# Substitutions in a nanobody designed against SecB

The target is the preprotein translocase subunit SecB.

Target sequence: MNVIGFNFTKIEASRSQEFKPGFTITTDIEFTDVREHALDVLKDGQAMIVSFLYRINYKDKKKDIATVYFEGDITLSVSKEEAKDITKQWKKRKLPNSFKIPFFNLILKKCTPKALIIEEDIGIPNHLPLPKIGPGQAPQEDEE

Starting nanobody, numbered sequentially rather than by an antibody scheme: EVQLVESGGGLVQAGGSLRLSCVASGIRRVNGMRAWYRQPPGNERDWVATIFSDFTDYADSVKGRFTVSRDNAKNTLYLQMNSLEPEDTATYYCWDKFNGIWGQGTLVTVSS

A model of the two together, with the target as the first chain:
Amino acid sequence: MNVIGFNFTKIEASRSQEFKPGFTITTDIEFTDVREHALDVLKDGQAMIVSFLYRINYKDKKKDIATVYFEGDITLSVSKEEAKDITKQWKKRKLPNSFKIPFFNLILKKCTPKALIIEEDIGIPNHLPLPKIGPGQAPQEDEE
Amino acid sequence: EVQLVESGGGLVQAGGSLRLSCVASGIRRVNGMRAWYRQPPGNERDWVATIFSDFTDYADSVKGRFTVSRDNAKNTLYLQMNSLEPEDTATYYCWDKFNGIWGQGTLVTVSS
């Protein structure tokens, strides 16, 4: 399986004036469509498009107070056997974990930096902790 | 203060069940990447299960017996352990990837 394209198709963000301490954050990735793409230039495989959404939602109790939302398409070249397996599982609205993991990682790689920038632009707290330095402490970071 | 606290460990006979809990405090992302690890006595920490959004994955040794889940409203991660074997004896740890923190662990002992 080879990723041959990645395109955002929607970028949206909003915030409420009622942004208060005590909010929670969710990050969701969903696959919304899987389809074959007829590309005569692919000599040794089948082109496929996987559509996704990426949503960061900030909630105060039950109320949505900010959202960062992306939609996009991943274009991939797969074997005909892989294409049949993906298509069969997608009829049940599933994807094999062997494909979901690379797709999640790609979506996170492309979406996370853009989301962090947008959060700064609209003045909401980042959805991930950023490294910071304190007096007499070693820097703390998440590891990939 | 950011912390994870595990509970629900104990002594159980082989074939029994336990449900572990991991309560997160000070962590705003309630559905972030979290995992269960276990450390058998005298051994290294082994991965057990991961949850992120609606994605779950399991080590081969626990597939079909263990289920990871969470309650976002309580910021709590669960591990349902069924059909326990003596080889499941370990200290079980909760881990939050993005904060890079571990809980202090809860001991599970499975007797034959």

The structures and binding outcomes described here all come from computational prediction, and none has been measured.

## Design 1: F55N

With F55N, in the nanobody's CDR2, computed binding goes down. The original phenylalanine rests against target N97, I101 and F104, the last two forming a nonpolar patch on a helix. A small polar amide is probably a poor substitute for the ring, although the variant cannot be placed reliably enough to read its contacts. The starting sequence remains the reference.

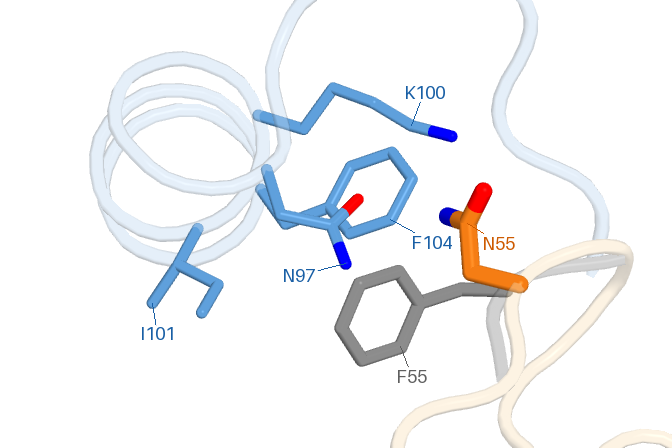
F55N, laid onto the earlier pose, with the old side chain in gray, the new one in orange and target N97, K100, I101 and F104 in blue. In every panel, a dashed line is a polar contact in that particular model; a bond that most other predictions lack is treated as absent in the text.

## Design 2: R29N

Predicted affinity rises sharply with the CDR1 substitution R29N. Arginine hydrogen bonds to target T27 and lies against T27 and L128. Asparagine keeps a hydrogen bond to T27 but leans on I25 instead. Since I25 and T27 belong to the same target strand, the shorter side chain may let CDR1 settle more neatly along it. R29N is carried forward in the new reference.

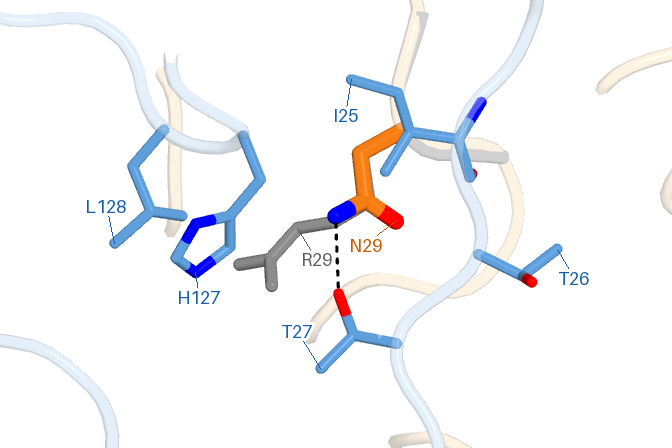
R29N beside target I25, T26, T27, H127 and L128.

## Design 3: S53Q

S53Q, in CDR2, makes computed binding go down. Serine hydrogen bonds to target D28, whereas glutamine lies against D28 and I29 and bonds to the I29 backbone. Elsewhere, binder F52 and N99 gain contacts with target F104 and P129, respectively, while binder D57 loses its hydrogen bond to target N97. The longer side chain may shift the loop at a cost that the added contacts do not repay. Serine stays.

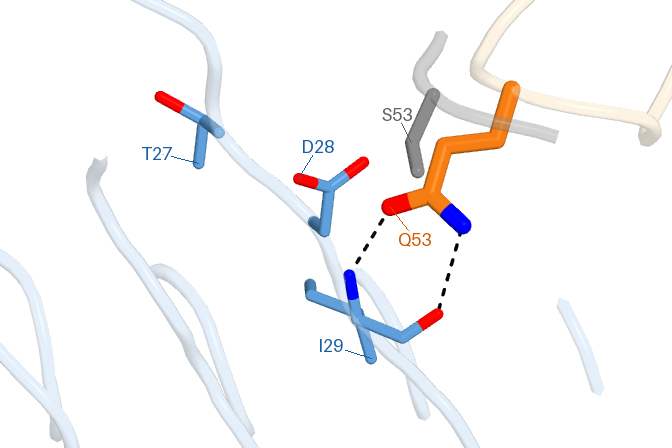
S53Q with target T27, D28 and I29.

## Design 4: R28K

Predicted affinity is essentially unchanged by R28K in CDR1. Like arginine, lysine touches target F23 and I25, and its main chain hydrogen bonds to that of I25. Only arginine's hydrogen bond to the F23 backbone disappears, which suggests that this bond contributes little. The reference keeps R28.

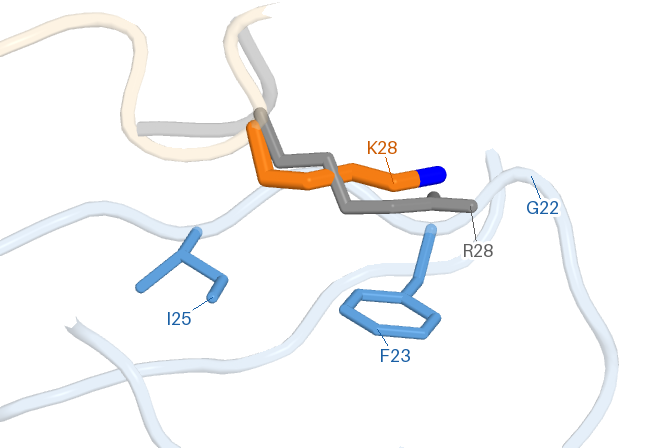
R28K next to target G22, F23 and I25.

## Design 5: V30M

When V30M is introduced into CDR1, computed binding goes down steeply. Both residues touch target T24 and share a backbone hydrogen bond with I25. The visible losses lie farther away, where binder S53 and D57 give up their hydrogen bonds to target D28 and N97. Valine branches at its beta carbon and favors an extended backbone, so a long, flexible methionine may support the strand pairing less well and disturb how the nanobody sits. The substitution is dropped.

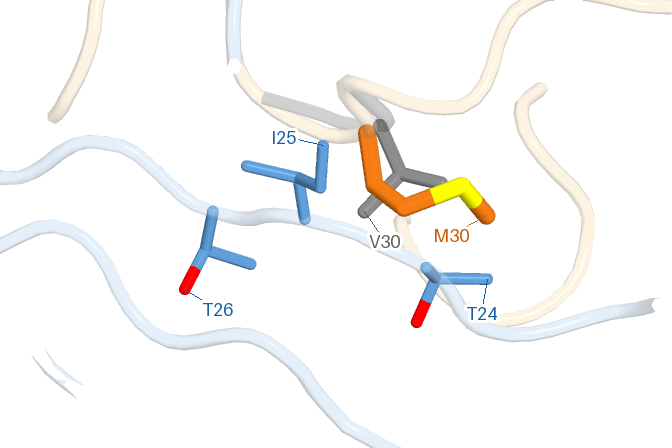
V30M alongside target T24, I25 and T26.

## Design 6: S53R

S53R brings a large fall in predicted affinity. In the reference, this CDR2 serine hydrogen bonds to target D28. Arginine might seem a natural partner for that acidic residue, but the prediction yields no dependable arrangement of the complex. Together with S53Q, the result suggests that long side chains fit poorly here, even with a complementary charge. The reference is unchanged.

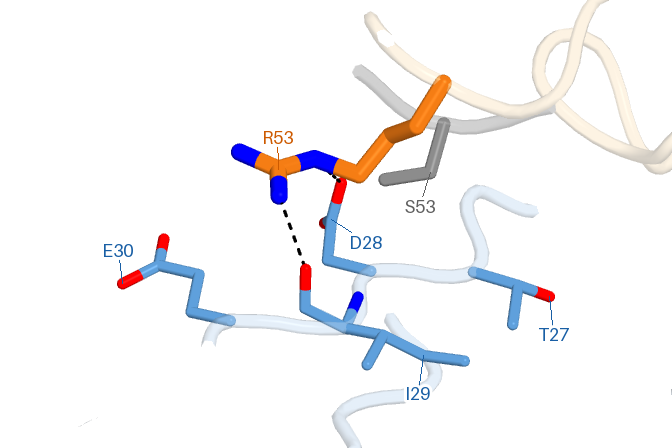
S53R with target T27, D28, I29 and E30.

## Design 7: R28S

Computed binding goes down with R28S. Serine preserves the main-chain hydrogen bond to target I25 and still touches that residue, but arginine's contacts with F23 are gone. The lost contacts need not be the cause: serine also offers I25 much less nonpolar surface and may leave CDR1 more mobile. R28 is retained.

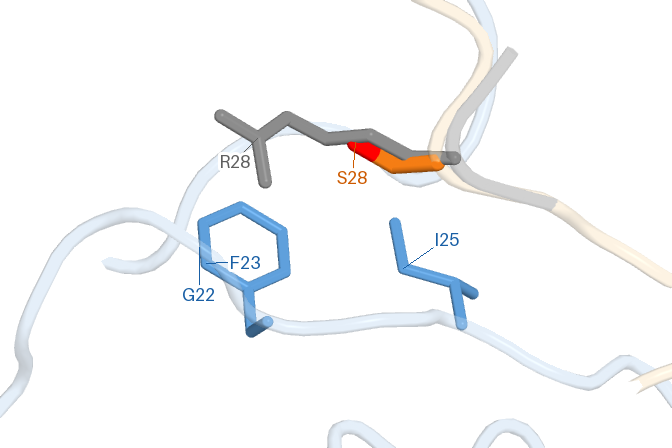
R28S near target G22, F23 and I25.

## Design 8: D54S

With D54S in CDR2, predicted affinity rises. Aspartate has no consistent partner on the target, while serine hydrogen bonds to the backbone of target I29. Its neighbors adjust too: binder S53 switches from target D28 to the I29 backbone, binder F52 gains contact with target F104, and binder D57 loses its bond to target N97.

A small, neutral hydroxyl probably helps CDR2 approach the strand, and removing a negative charge near target D28 may also help. D54S joins R29N in the reference.

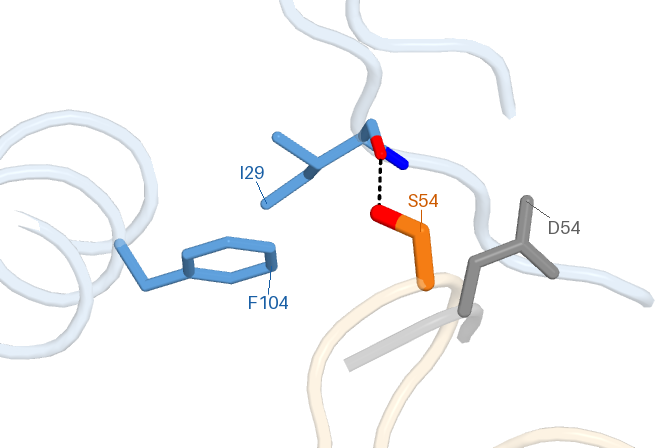
D54S with target I29 and F104.

## Design 9: R28F

Predicted affinity falls when R28F is made in this reference. The backbone hydrogen bond to target I25 survives, but the ring does not take over arginine's side-chain contacts with F23 and I25. Binder N29 gains a hydrogen bond to the backbone of target H127, apparently without compensating. A nonpolar side chain presumably helps only if its shape lets it settle against its neighbors. R28F is set aside.

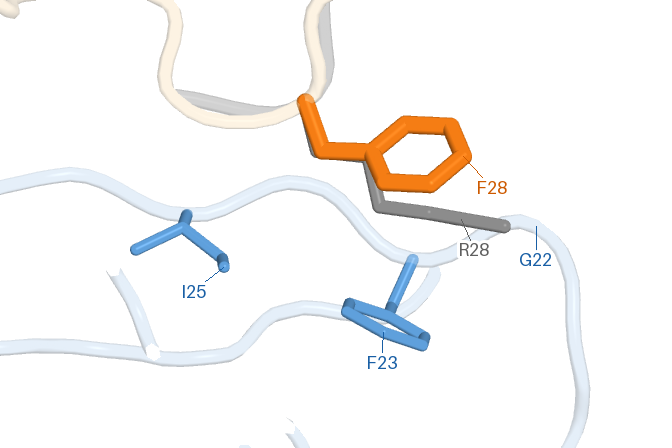
R28F beside target G22, F23 and I25.

## Design 10: N31F

N31F, in CDR1, sends computed binding down sharply. Asparagine fits against target T26 and T27 and hydrogen bonds to both the T27 backbone and D28. Phenylalanine retains only the contact with T26, while binder N29 again picks up a bond to the target H127 backbone. The likely cost is the loss of the amide, whose hydrogen bonds a phenyl ring cannot reproduce. N31 stays in the reference.

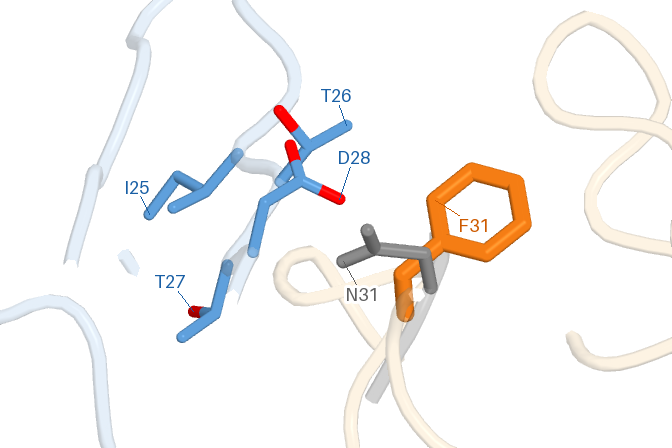
N31F alongside target I25, T26, T27 and D28.

## Design 11: N31Y

For N31Y, the fall in predicted affinity is also large. The variant's placement is too uncertain to say what replaces asparagine's contacts with target T26, T27 and D28. Tyrosine can hydrogen bond, but its hydroxyl sits at the far end of a bulky ring, probably beyond the partners that the short amide reaches. The substitution is not kept.

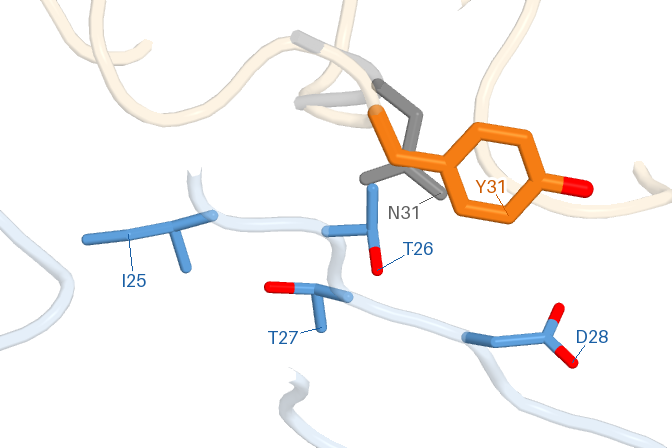
N31Y with target I25, T26, T27 and D28.

## Design 12: S53G

Computed binding goes down on making S53G. The reference serine hydrogen bonds to the backbone of target I29, whereas glycine makes no lasting contact, and binder S54 loses its own bond to I29 as well. Removing the side chain may loosen this part of CDR2. With glutamine and arginine also disfavored, the position appears to suit a residue that is small but still polar. Serine remains.

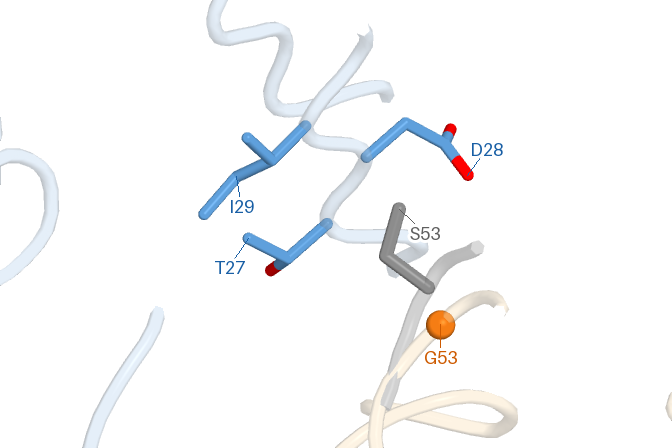
S53G next to target T27, D28 and I29.

## Design 13: N99D

The CDR3 substitution N99D makes predicted affinity fall steeply. Asparagine only grazes target P129. Aspartate sits more firmly against it, while binder S54 loses its hydrogen bond to the target I29 backbone. The two side chains are similar in size, so a plausible cost is placing a charge against a nonpolar proline, though the contacts alone do not explain so large an effect. The reference keeps N99.

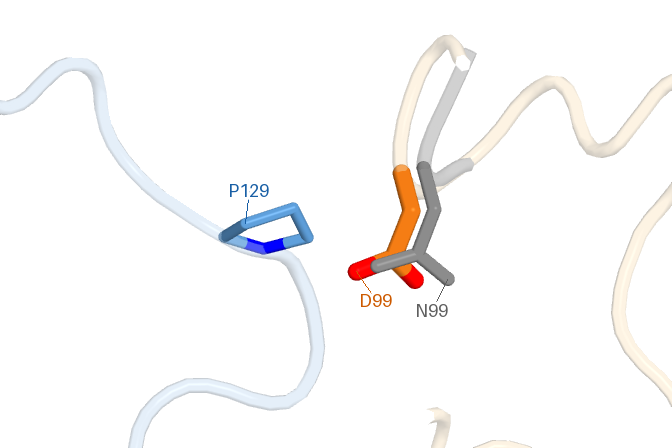
N99D beside target P129.

## Design 14: F55N

F55N, now made in the R29N + D54S reference, takes computed binding down by a wide margin. Phenylalanine spans K100, I101 and F104 on the target helix, but asparagine reaches only F104. Binder F52 also loses contact with target F104, and binder S54 no longer bonds to the target I29 backbone. The ring therefore seems both to cover the helix and to steady the rest of CDR2. As in design 1, F55 is retained.

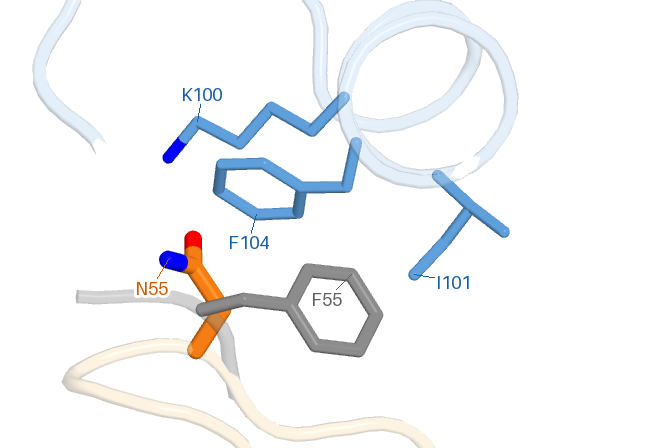
F55N with target K100, I101 and F104.

## Design 15: R28P

With R28P, predicted affinity holds about level. Proline gives up arginine's contacts with target F23, yet it still rests against I25 and keeps the backbone hydrogen bond. Contact with F23 thus appears dispensable. Serine keeps the same contacts and fares worse, so proline may compensate through the rigidity or nonpolar surface of its ring. Without a clear gain, the reference stays as it is.

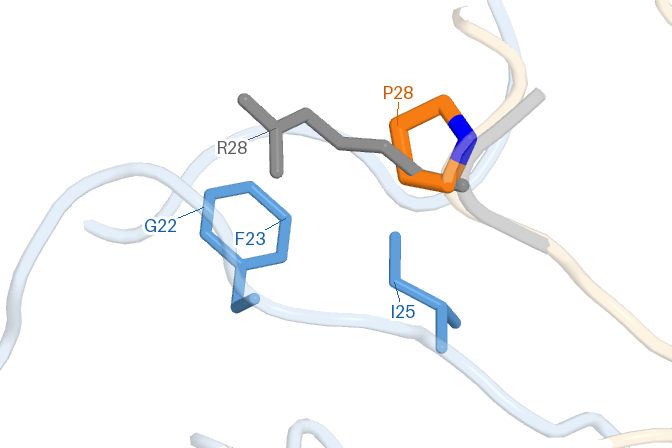
R28P near target G22, F23 and I25.

## Design 16: V30N

Computed binding goes far down with V30N. Asparagine preserves both the contact with target T24 and the main-chain bond to I25, so the contacts offer no explanation. Like methionine, however, it lacks valine's beta branch and may hold the extended shape of CDR1 less well. Valine stays.

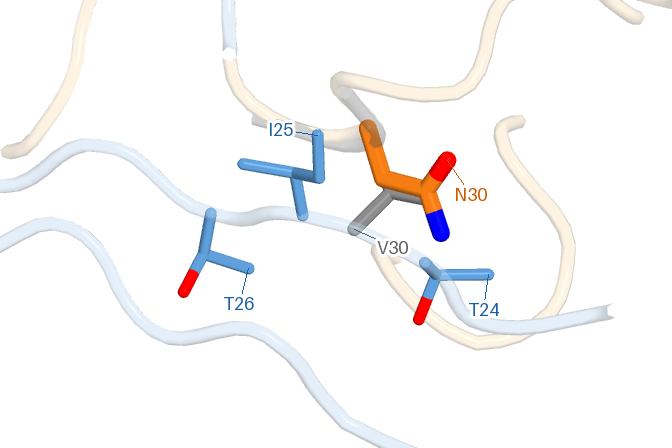
V30N beside target T24, I25 and T26.

## Design 17: N31R

Predicted affinity falls heavily with N31R. Asparagine's close fit to target T26, T27 and D28 gives way to a complex too uncertain to interpret. Arginine could in principle pair with D28, but all the larger residues tried here fare poorly, which points to a need for a short side chain with well-placed polar groups. The substitution is discarded.

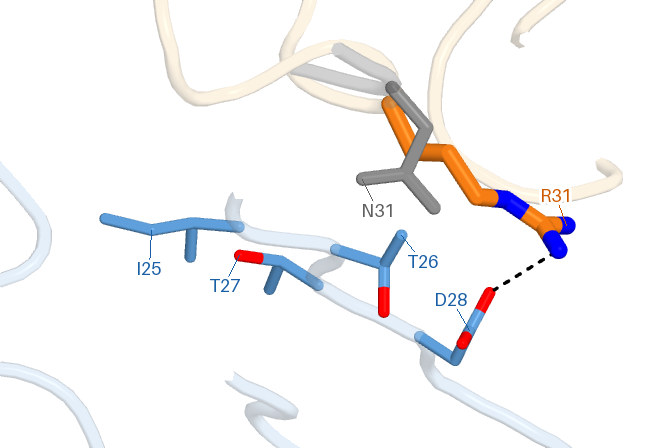
N31R with target I25, T26, T27 and D28.

## Design 18: V30T

V30T makes computed binding go down, though less severely than V30M or V30N. Threonine touches target T24 and pairs with the I25 backbone just as valine does, so again the contacts do not distinguish them. Threonine shares valine's branched shape but replaces a methyl group with a hydroxyl, and its intermediate result suggests that both shape and nonpolar character matter. V30 is retained.

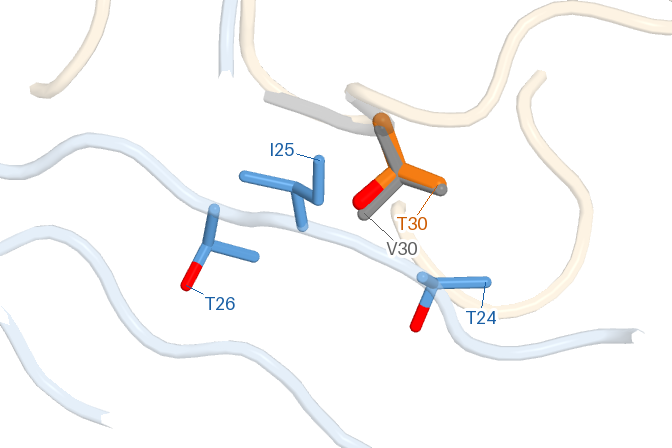
V30T alongside target T24, I25 and T26.

## The final design: R29N + D54S

The best design overall carries R29N + D54S. Its predicted affinity is far above that of the starting nanobody, and the modelled interface is moderately confident.

Final sequence: EVQLVESGGGLVQAGGSLRLSCVASGIRNVNGMRAWYRQPPGNERDWVATIFSSFTDYADSVKGRFTVSRDNAKNTLYLQMNSLEPEDTATYYCWDKFNGIWGQGTLVTVSS

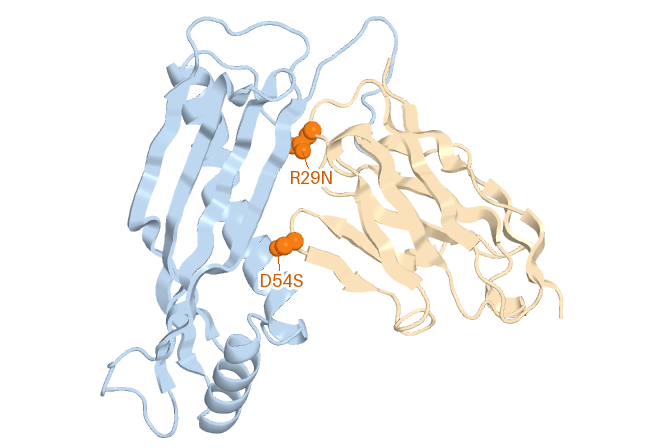
The final complex, with SecB in pale blue, the nanobody in pale orange and the side chains of R29N + D54S as orange spheres.

## What SecB wants from a binder

The predictions favor a CDR1 that runs along the target strand from T24 to I29, with the backbones of binder residues 28 and 30 hydrogen bonded to target I25. Asparagine is preferred over arginine at binder position 29, where it bonds to target T27, and over bulky residues at position 31, where it bonds to T27 and D28. Position 30 does best with the branched, nonpolar valine. Position 28 is more tolerant, accepting arginine, lysine or proline, though serine and phenylalanine lower predicted affinity.

In CDR2, the favored pattern is a pair of serines at positions 53 and 54, both bonding to the target I29 backbone, flanked by aromatic rings. Binder F55 covers target K100, I101 and F104, while binder F52 bridges the strand and the helix residues F104 and L108. In CDR3, F98 rests on target L128. Neither F52 nor F98 is varied, so their roles are inferred from contacts alone.

The changes to avoid, according to the predictions, are long or bulky side chains at binder positions 31 and 53, glycine at 53, a longer or more polar residue at 30, a small polar residue in place of the ring at 55, and a negative charge at 99.